The target was 2-amino-4-hydroxy-6-hydroxymethyldihydropteridine pyrophosphokinase from Prevotellaceae.

Target sequence: MSKKRQLILALGTNHHRQENMRLAQAHLHDLLRDIEFSSSALTAAIGEFPGTYLNCVGRATTSLMLCELQTKFKAIEASCGDSREKREAGCIEMDIDILKYGEERLHEADWDRAYIQRLLIELYSR

Starting nanobody, numbered sequentially along its chain: QVQLVETGGGLVQPGGSLRLSCTASGFTTSSFIMTWYRQAPGKQRELVAVISSSGGITNYTDSVRGRFTISRDNTKNMVYLQMNSLKPEDTAVYYCNVLWSDSWGQGTQVTVSS

Predicted complex (target, then binder):
């Protein structure tokens, strides 16, 4: 008997931003049939400095185990061109973080960021 | 265990006001986005208002915008809903919750009737 759990995701990219966001969302729709995404928003850095990220959040339910999700999300990141070498150079083609899995909160530092809360409020206010 | 207790409901005439309170036990709400929902008989629960963890960002469903105000006092671990210019359509059980939670308390009944 499969148990469905709440899932909250954060997606971020600073390279090929629009294309990679579109590709990642398409792959996530294939994996998580009920996934819904917020709008995409640029992170407001101090001034308009280089390294600006395009971000969104998503919500879904899933019967997959956490380790299975992590494996599949790594595959989606790689399909967007993500690699260890690029990350070490500051290039994030796609980063898919699990913020919530069932009753567990993950990536606690992200929960405090104003843009994360704004996007979550948007998503859950629909 | 996390518990949220809603108080402040009652019977009020149209045009009246009520202030709802939400008290948390078993956790501190200050790091959470908090909400008020309501459920009228025979209807699905609907979002009414939401407030960010610091209180700096709020939003409301259109039917209550300008009449209801969500607020919080993190030093007292409290969340509030000030409801003004109440209408019969606001009659419902009101619940507070963490934004993403599907675990609900008892709620507090608000009845607006002439």

None of these binders was made or tested; all structures and binding effects were computed.

The predicted effect of the first nanobody substitution, p.Phe32Pro, was unfavorable. Phe32, in CDR1, had rested against the target's Arg105, whereas the mutant could not be placed reliably on the target. Proline restricts the backbone and lacks an amide hydrogen, so it may have distorted the loop. Phenylalanine was retained.

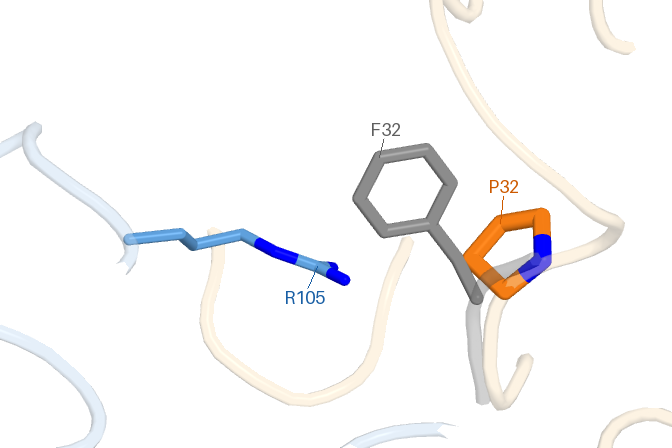
The p.Phe32Pro substitution, with the old side chain in gray, the new one in orange and target Arg105 in blue. Each close-up shows one of several predicted models, with close polar atoms joined by dashes; the text counts only contacts that most of the models share.

On introducing p.Thr29Ser, we saw steady predicted binding. Neither threonine nor serine at this CDR1 position made a lasting contact with the target, so losing a methyl group probably mattered little. The substitution was not kept.

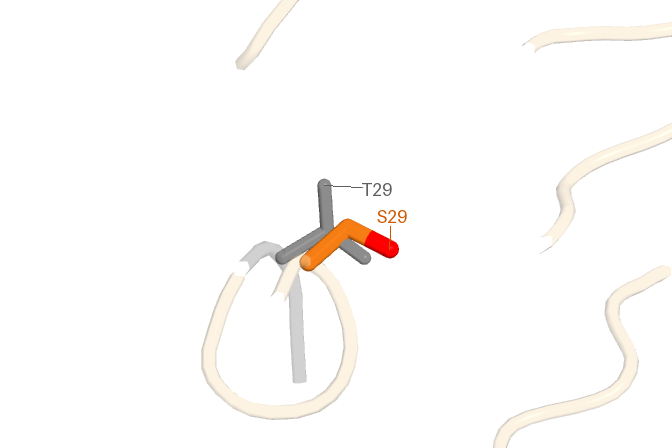
The p.Thr29Ser site, with no target residue near enough to draw.

When p.Ser31Asp was introduced into the starting design, modelled binding held about level. Ser31 in CDR1 had only grazed the target's Arg105, while aspartate formed a backbone hydrogen bond with it. An acid near an arginine looks attractive, but the new contact brought no clear benefit, and serine stayed.

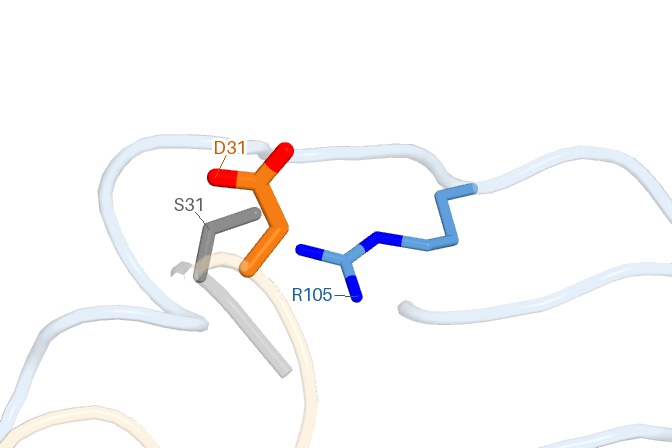
The p.Ser31Asp substitution beside target Arg105.

The p.Phe32Gln substitution was judged probably neutral for predicted binding. Glutamine replaced the ring's packing against target Arg105 with a hydrogen bond to the same residue. This even exchange suggested that binder position 32 did not require an aromatic side chain. The starting design remained in place.

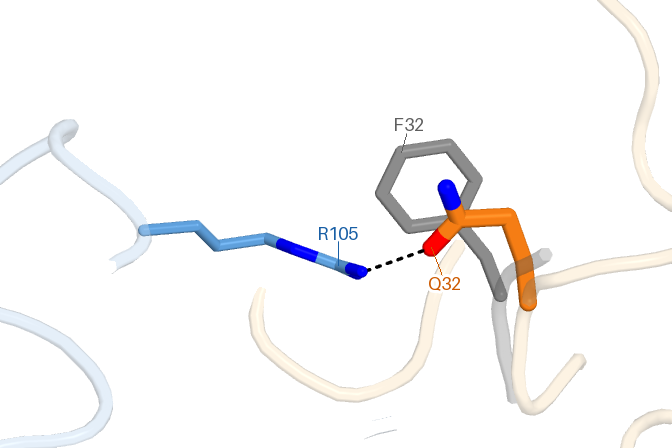
The p.Phe32Gln substitution beside target Arg105.

For p.Ser53Tyr, the computed effect on binding was strongly unfavorable. Ser53 in CDR2 had made two hydrogen bonds to the target's Gln117, one involving the backbone. With tyrosine, no dependable bound arrangement emerged, perhaps because the broad, rigid ring could not fit against the target helix. The mutant was discarded.

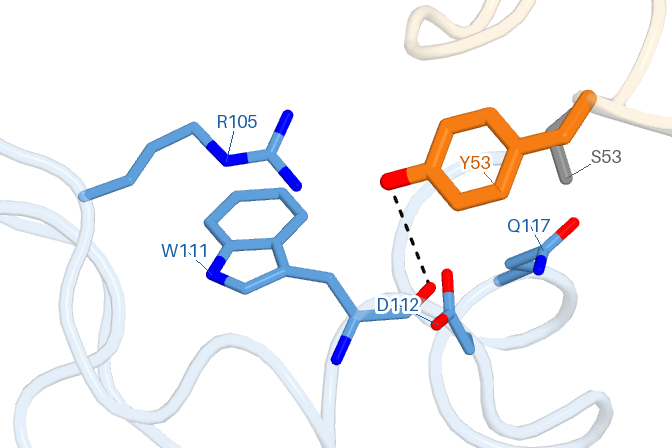
The p.Ser53Tyr substitution among target Arg105, Trp111, Asp112 and Gln117.

With p.Ser53Asp, we saw much looser predicted binding. The serine's hydrogen bonds to target Gln117 again gave way to an uncertain placement of the nanobody. Aspartate is small, so charge was a likelier cause than bulk: a carboxylate is costly to bury and might have been repelled by the target's nearby Asp112. Serine was retained.

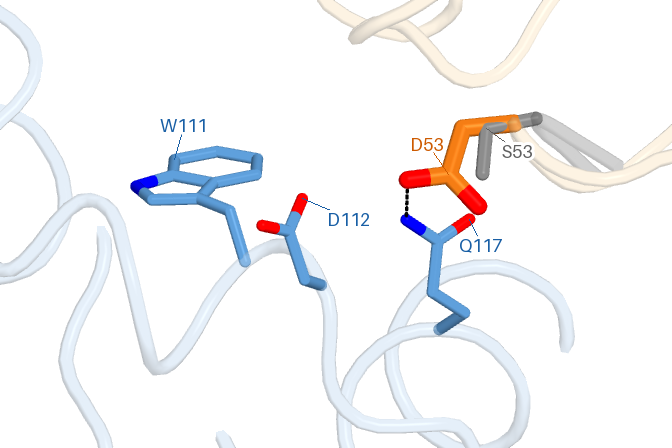
The p.Ser53Asp substitution near target Trp111, Asp112 and Gln117.

When p.Ser52Tyr and p.Leu99Phe were introduced together, predicted binding declined sharply. Ser52 in CDR2 had lightly touched the target's Gln117 and Ile121, and Leu99 in CDR3 had packed against its Leu120 and Tyr124. The double mutant had no well-defined binding mode. Either new ring might have crowded the helix, but their effects could not be separated, and both were dropped.

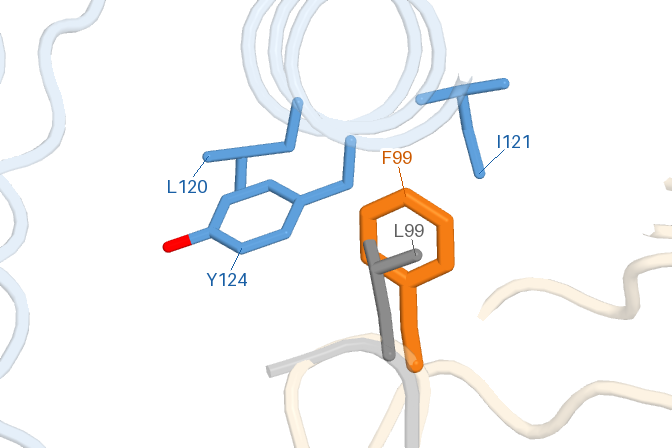
The p.Leu99Phe substitution with target Leu120, Ile121 and Tyr124.

The p.Val50Phe mutant was predicted to be a far worse binder. Val50 in CDR2 had made a compact hydrophobic contact with the target's Ile121, and the mutant lacked a convincing fit. Phenylalanine preserved the hydrophobic character, so its size or shape was the probable difficulty. Valine stayed.

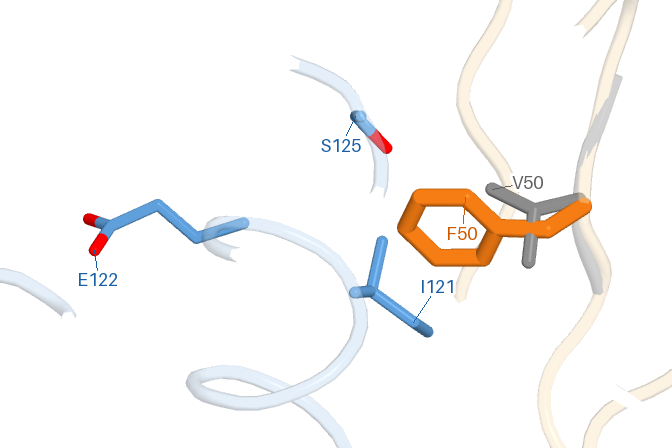
The p.Val50Phe mutant laid onto the earlier design's pose, with target Ile121, Glu122 and Ser125.

The joint effect of p.Phe32Tyr and p.Ser53Met on predicted binding was favorable. Tyr32 only brushed target Arg105, against which phenylalanine had packed. Met53 gave up one hydrogen bond to target Gln117, kept the backbone one, and packed against both that residue and target Trp111. A flexible, uncharged chain may have suited a surface that tyrosine and aspartate had not, although neither substitution was examined alone. This double mutant became the best design so far.

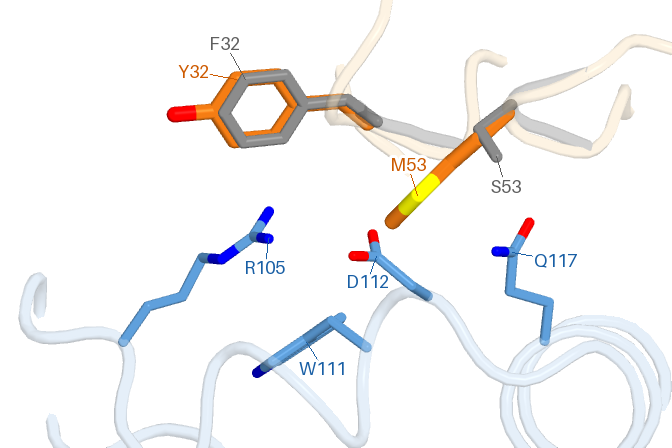
The p.Ser53Met and p.Phe32Tyr substitutions with target Arg105, Trp111, Asp112 and Gln117.

On adding p.Ile57Tyr and p.Asn59His, both in CDR2, we saw looser modelled binding. Tyr57 lay against the target's Arg118 and Ile121, as isoleucine had. His59 packed against Ile121, whereas asparagine had merely skimmed that residue and target Ser125. Farther away, the binder's Trp100 lost its backbone hydrogen bond to target Gln6, suggesting that the larger residues had shifted the nanobody. Neither was kept.

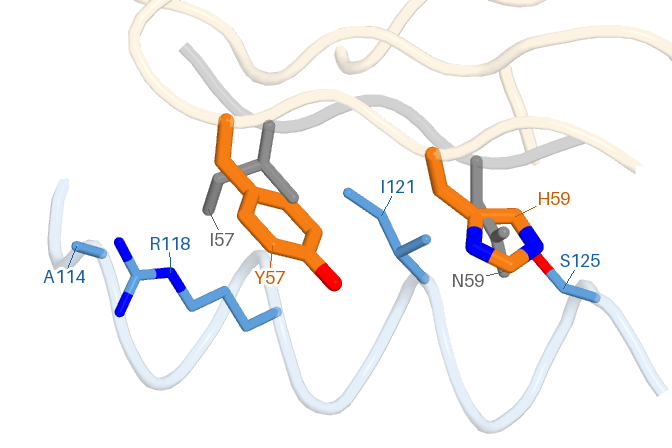
The p.Ile57Tyr and p.Asn59His substitutions with target Ala114, Arg118, Ile121 and Ser125.

When p.Leu99Ile was introduced into the best design so far, predicted binding improved. Leucine had contacted the target's Leu120 and Tyr124; isoleucine contacted its Ile121 and Tyr124, and the neighboring binder residue Trp100 gained packing against target Arg105. Because the two isomers differ in where they branch, the benefit probably came from shape. Ile99 was carried forward.

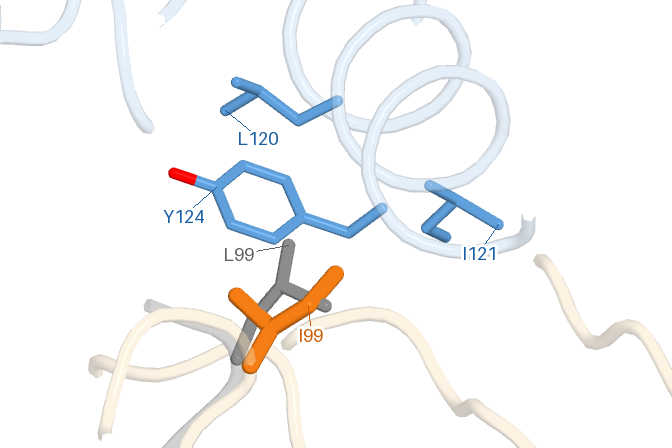
The p.Leu99Ile substitution with target Leu120, Ile121 and Tyr124.

The p.Ile99Lys mutant was expected to be a much poorer binder. Isoleucine had nestled against the target's Ile121 and Tyr124, but with lysine the complex could not be modelled with confidence. Burying a charged amino group on this hydrophobic patch was probably too costly. Isoleucine was retained.

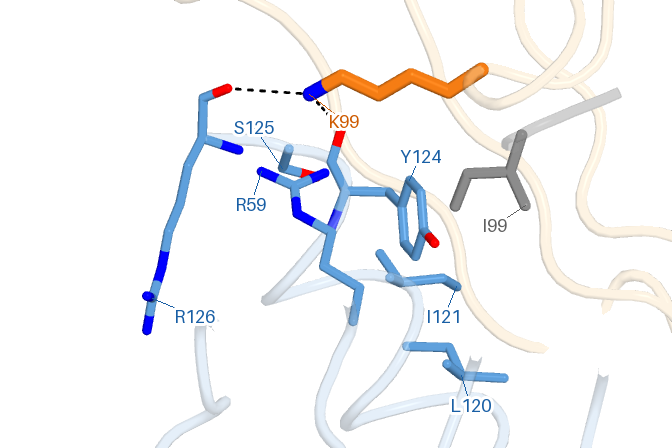
The p.Ile99Lys substitution with target Arg59, Leu120, Ile121, Tyr124, Ser125 and Arg126.

The combined effect of p.Val50Ile and p.Ile99Leu on computed binding was essentially null. Ile50 preserved the contact with target Ile121, while Leu99 lost its own and kept target Tyr124. The binder's Asn59 gained packing and a hydrogen bond with target Ser125, but its Trp100 drew away from target Arg105 and Tyr124. Gains and losses may have cancelled, and the pair was not adopted.

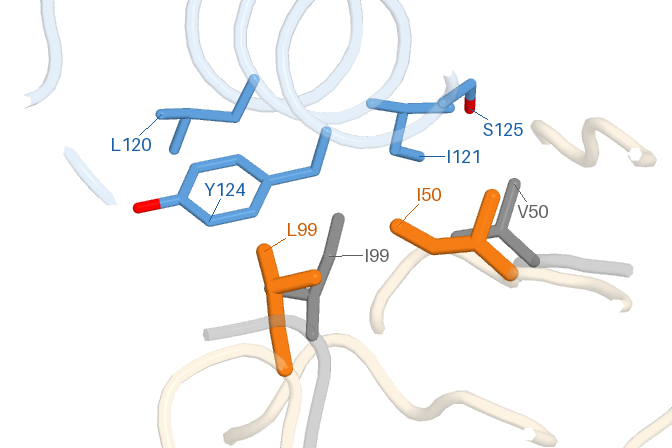
The p.Ile99Leu and p.Val50Ile substitutions with target Leu120, Ile121, Tyr124 and Ser125.

With p.Ser31Ile and p.Ile99Pro, we saw far weaker predicted binding. In the best design so far, Ser31 had a backbone hydrogen bond to target Arg105, and Ile99 lay against target Ile121 and Tyr124. The mutant found no reliable orientation. Proline may have deformed CDR3, though the CDR1 substitution could also have contributed. Both were discarded.

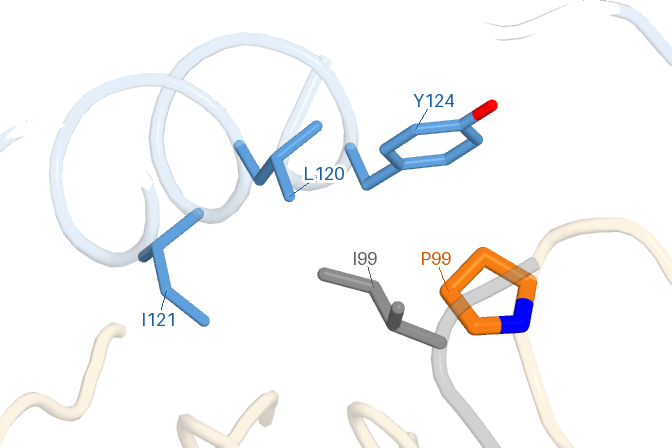
The p.Ile99Pro substitution with target Leu120, Ile121 and Tyr124.

When p.Asn59Asp was introduced, modelled binding fell steeply. Both residues made only glancing contact with the target's Ile121 and Ser125, so the local contacts did not explain the result. Elsewhere, binder Tyr32 gained contact with target Arg105, and binder Thr35 and Tyr37 with target Tyr124. However, binder Ile99 lost target Ile121, and binder Trp100 lost target Lys100 and Arg105. The added charge may have rearranged the interface. Asparagine stayed.

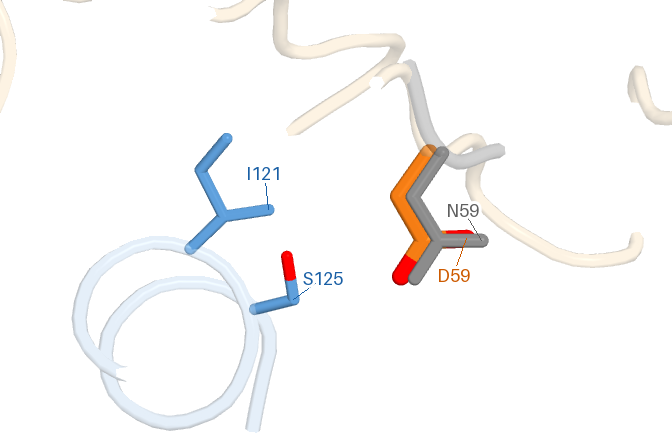
The p.Asn59Asp substitution near target Ile121 and Ser125.

The p.Ile57Ala mutant was predicted to be a much weaker binder. Ile57 had covered the target's Arg118 and Ile121, whereas alanine maintained no target contact, and binder Trp100 also lost its packing against target Arg105. A methyl group was apparently too short to reach the helix, and isoleucine was kept.

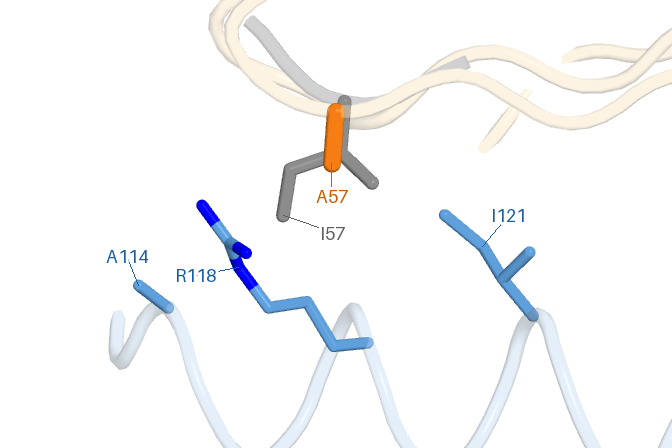
The p.Ile57Ala substitution with target Ala114, Arg118 and Ile121.

For p.Trp100Ala, the predicted effect on binding was strongly favorable. This CDR3 tryptophan had contacted the target's Gln6, Ile8, Lys100, Arg105, Trp111 and Tyr124, with a backbone hydrogen bond to Gln6. Alanine kept only Ile8, Lys100 and Tyr124, and binder Ile99 lost target Ile121. However, binder Tyr32 now packed against target Arg105, and binder Asn59 gained packing and a hydrogen bond with target Ser125. Despite its many contacts, the bulky indole may have prevented the rest of the nanobody from settling. The substitution was kept.

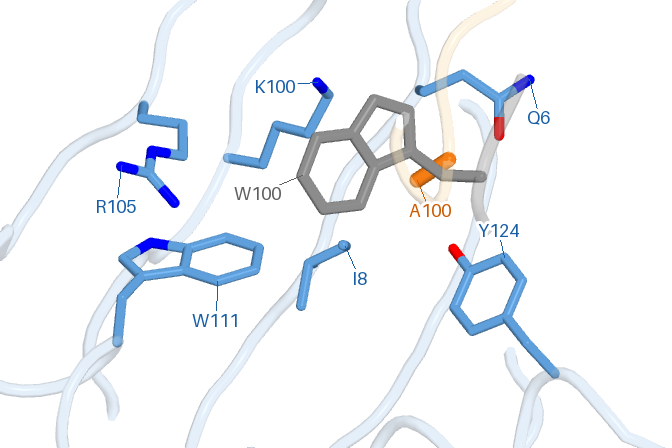
The p.Trp100Ala substitution among target Gln6, Ile8, Lys100, Arg105, Trp111 and Tyr124.

The best design overall combined p.Phe32Tyr, p.Ser53Met, p.Leu99Ile and p.Trp100Ala. Its interface was modelled with confidence, and it was predicted to bind far better than the starting nanobody.

Final sequence: QVQLVETGGGLVQPGGSLRLSCTASGFTTSSYIMTWYRQAPGKQRELVAVISMSGGITNYTDSVRGRFTISRDNTKNMVYLQMNSLKPEDTAVYYCNVIASDSWGQGTQVTVSS

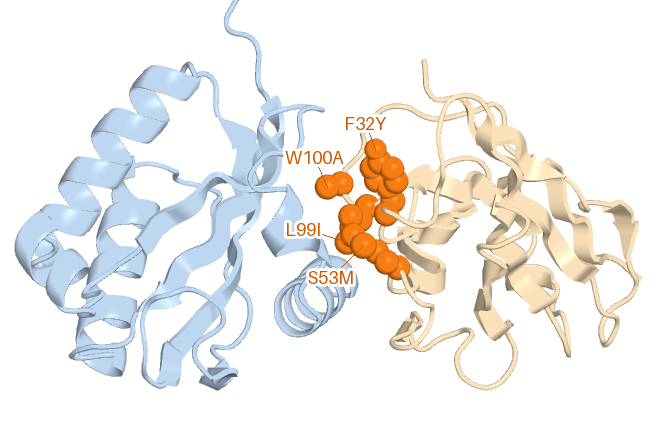
The final complex, with the target in pale blue, the binder in pale orange and the side chains that differ from the start as orange spheres.

The predictions favored a binder that covered the target helix from Gln117 to Ser125 with moderately sized aliphatic side chains: Ile33, Leu47, Val50, Ile57 and Ile99. They also favored a small residue at binder position 100 and, in combination with Tyr32, a flexible methionine at 53 against target Trp111 and Gln117. Polar contacts surrounded this core, with binder Ser31 hydrogen-bonded to target Arg105, binder Asn59 to target Ser125, and binder Ser101 to target Glu103. Binder Asp102 bonded to target Gln6 and Glu103, despite sharing the latter's charge.

In the binder, the predictions disfavored aspartate at 53 or 59, lysine at 99, proline at 32, phenylalanine at 50, tyrosine at 53 and truncation at 57. Aromatic rings at 52, 57, 59 and 99, and proline at 99, fared poorly too, but were examined only in double mutants. Overall, the models preferred uncharged side chains sized to fit the helix over added bulk.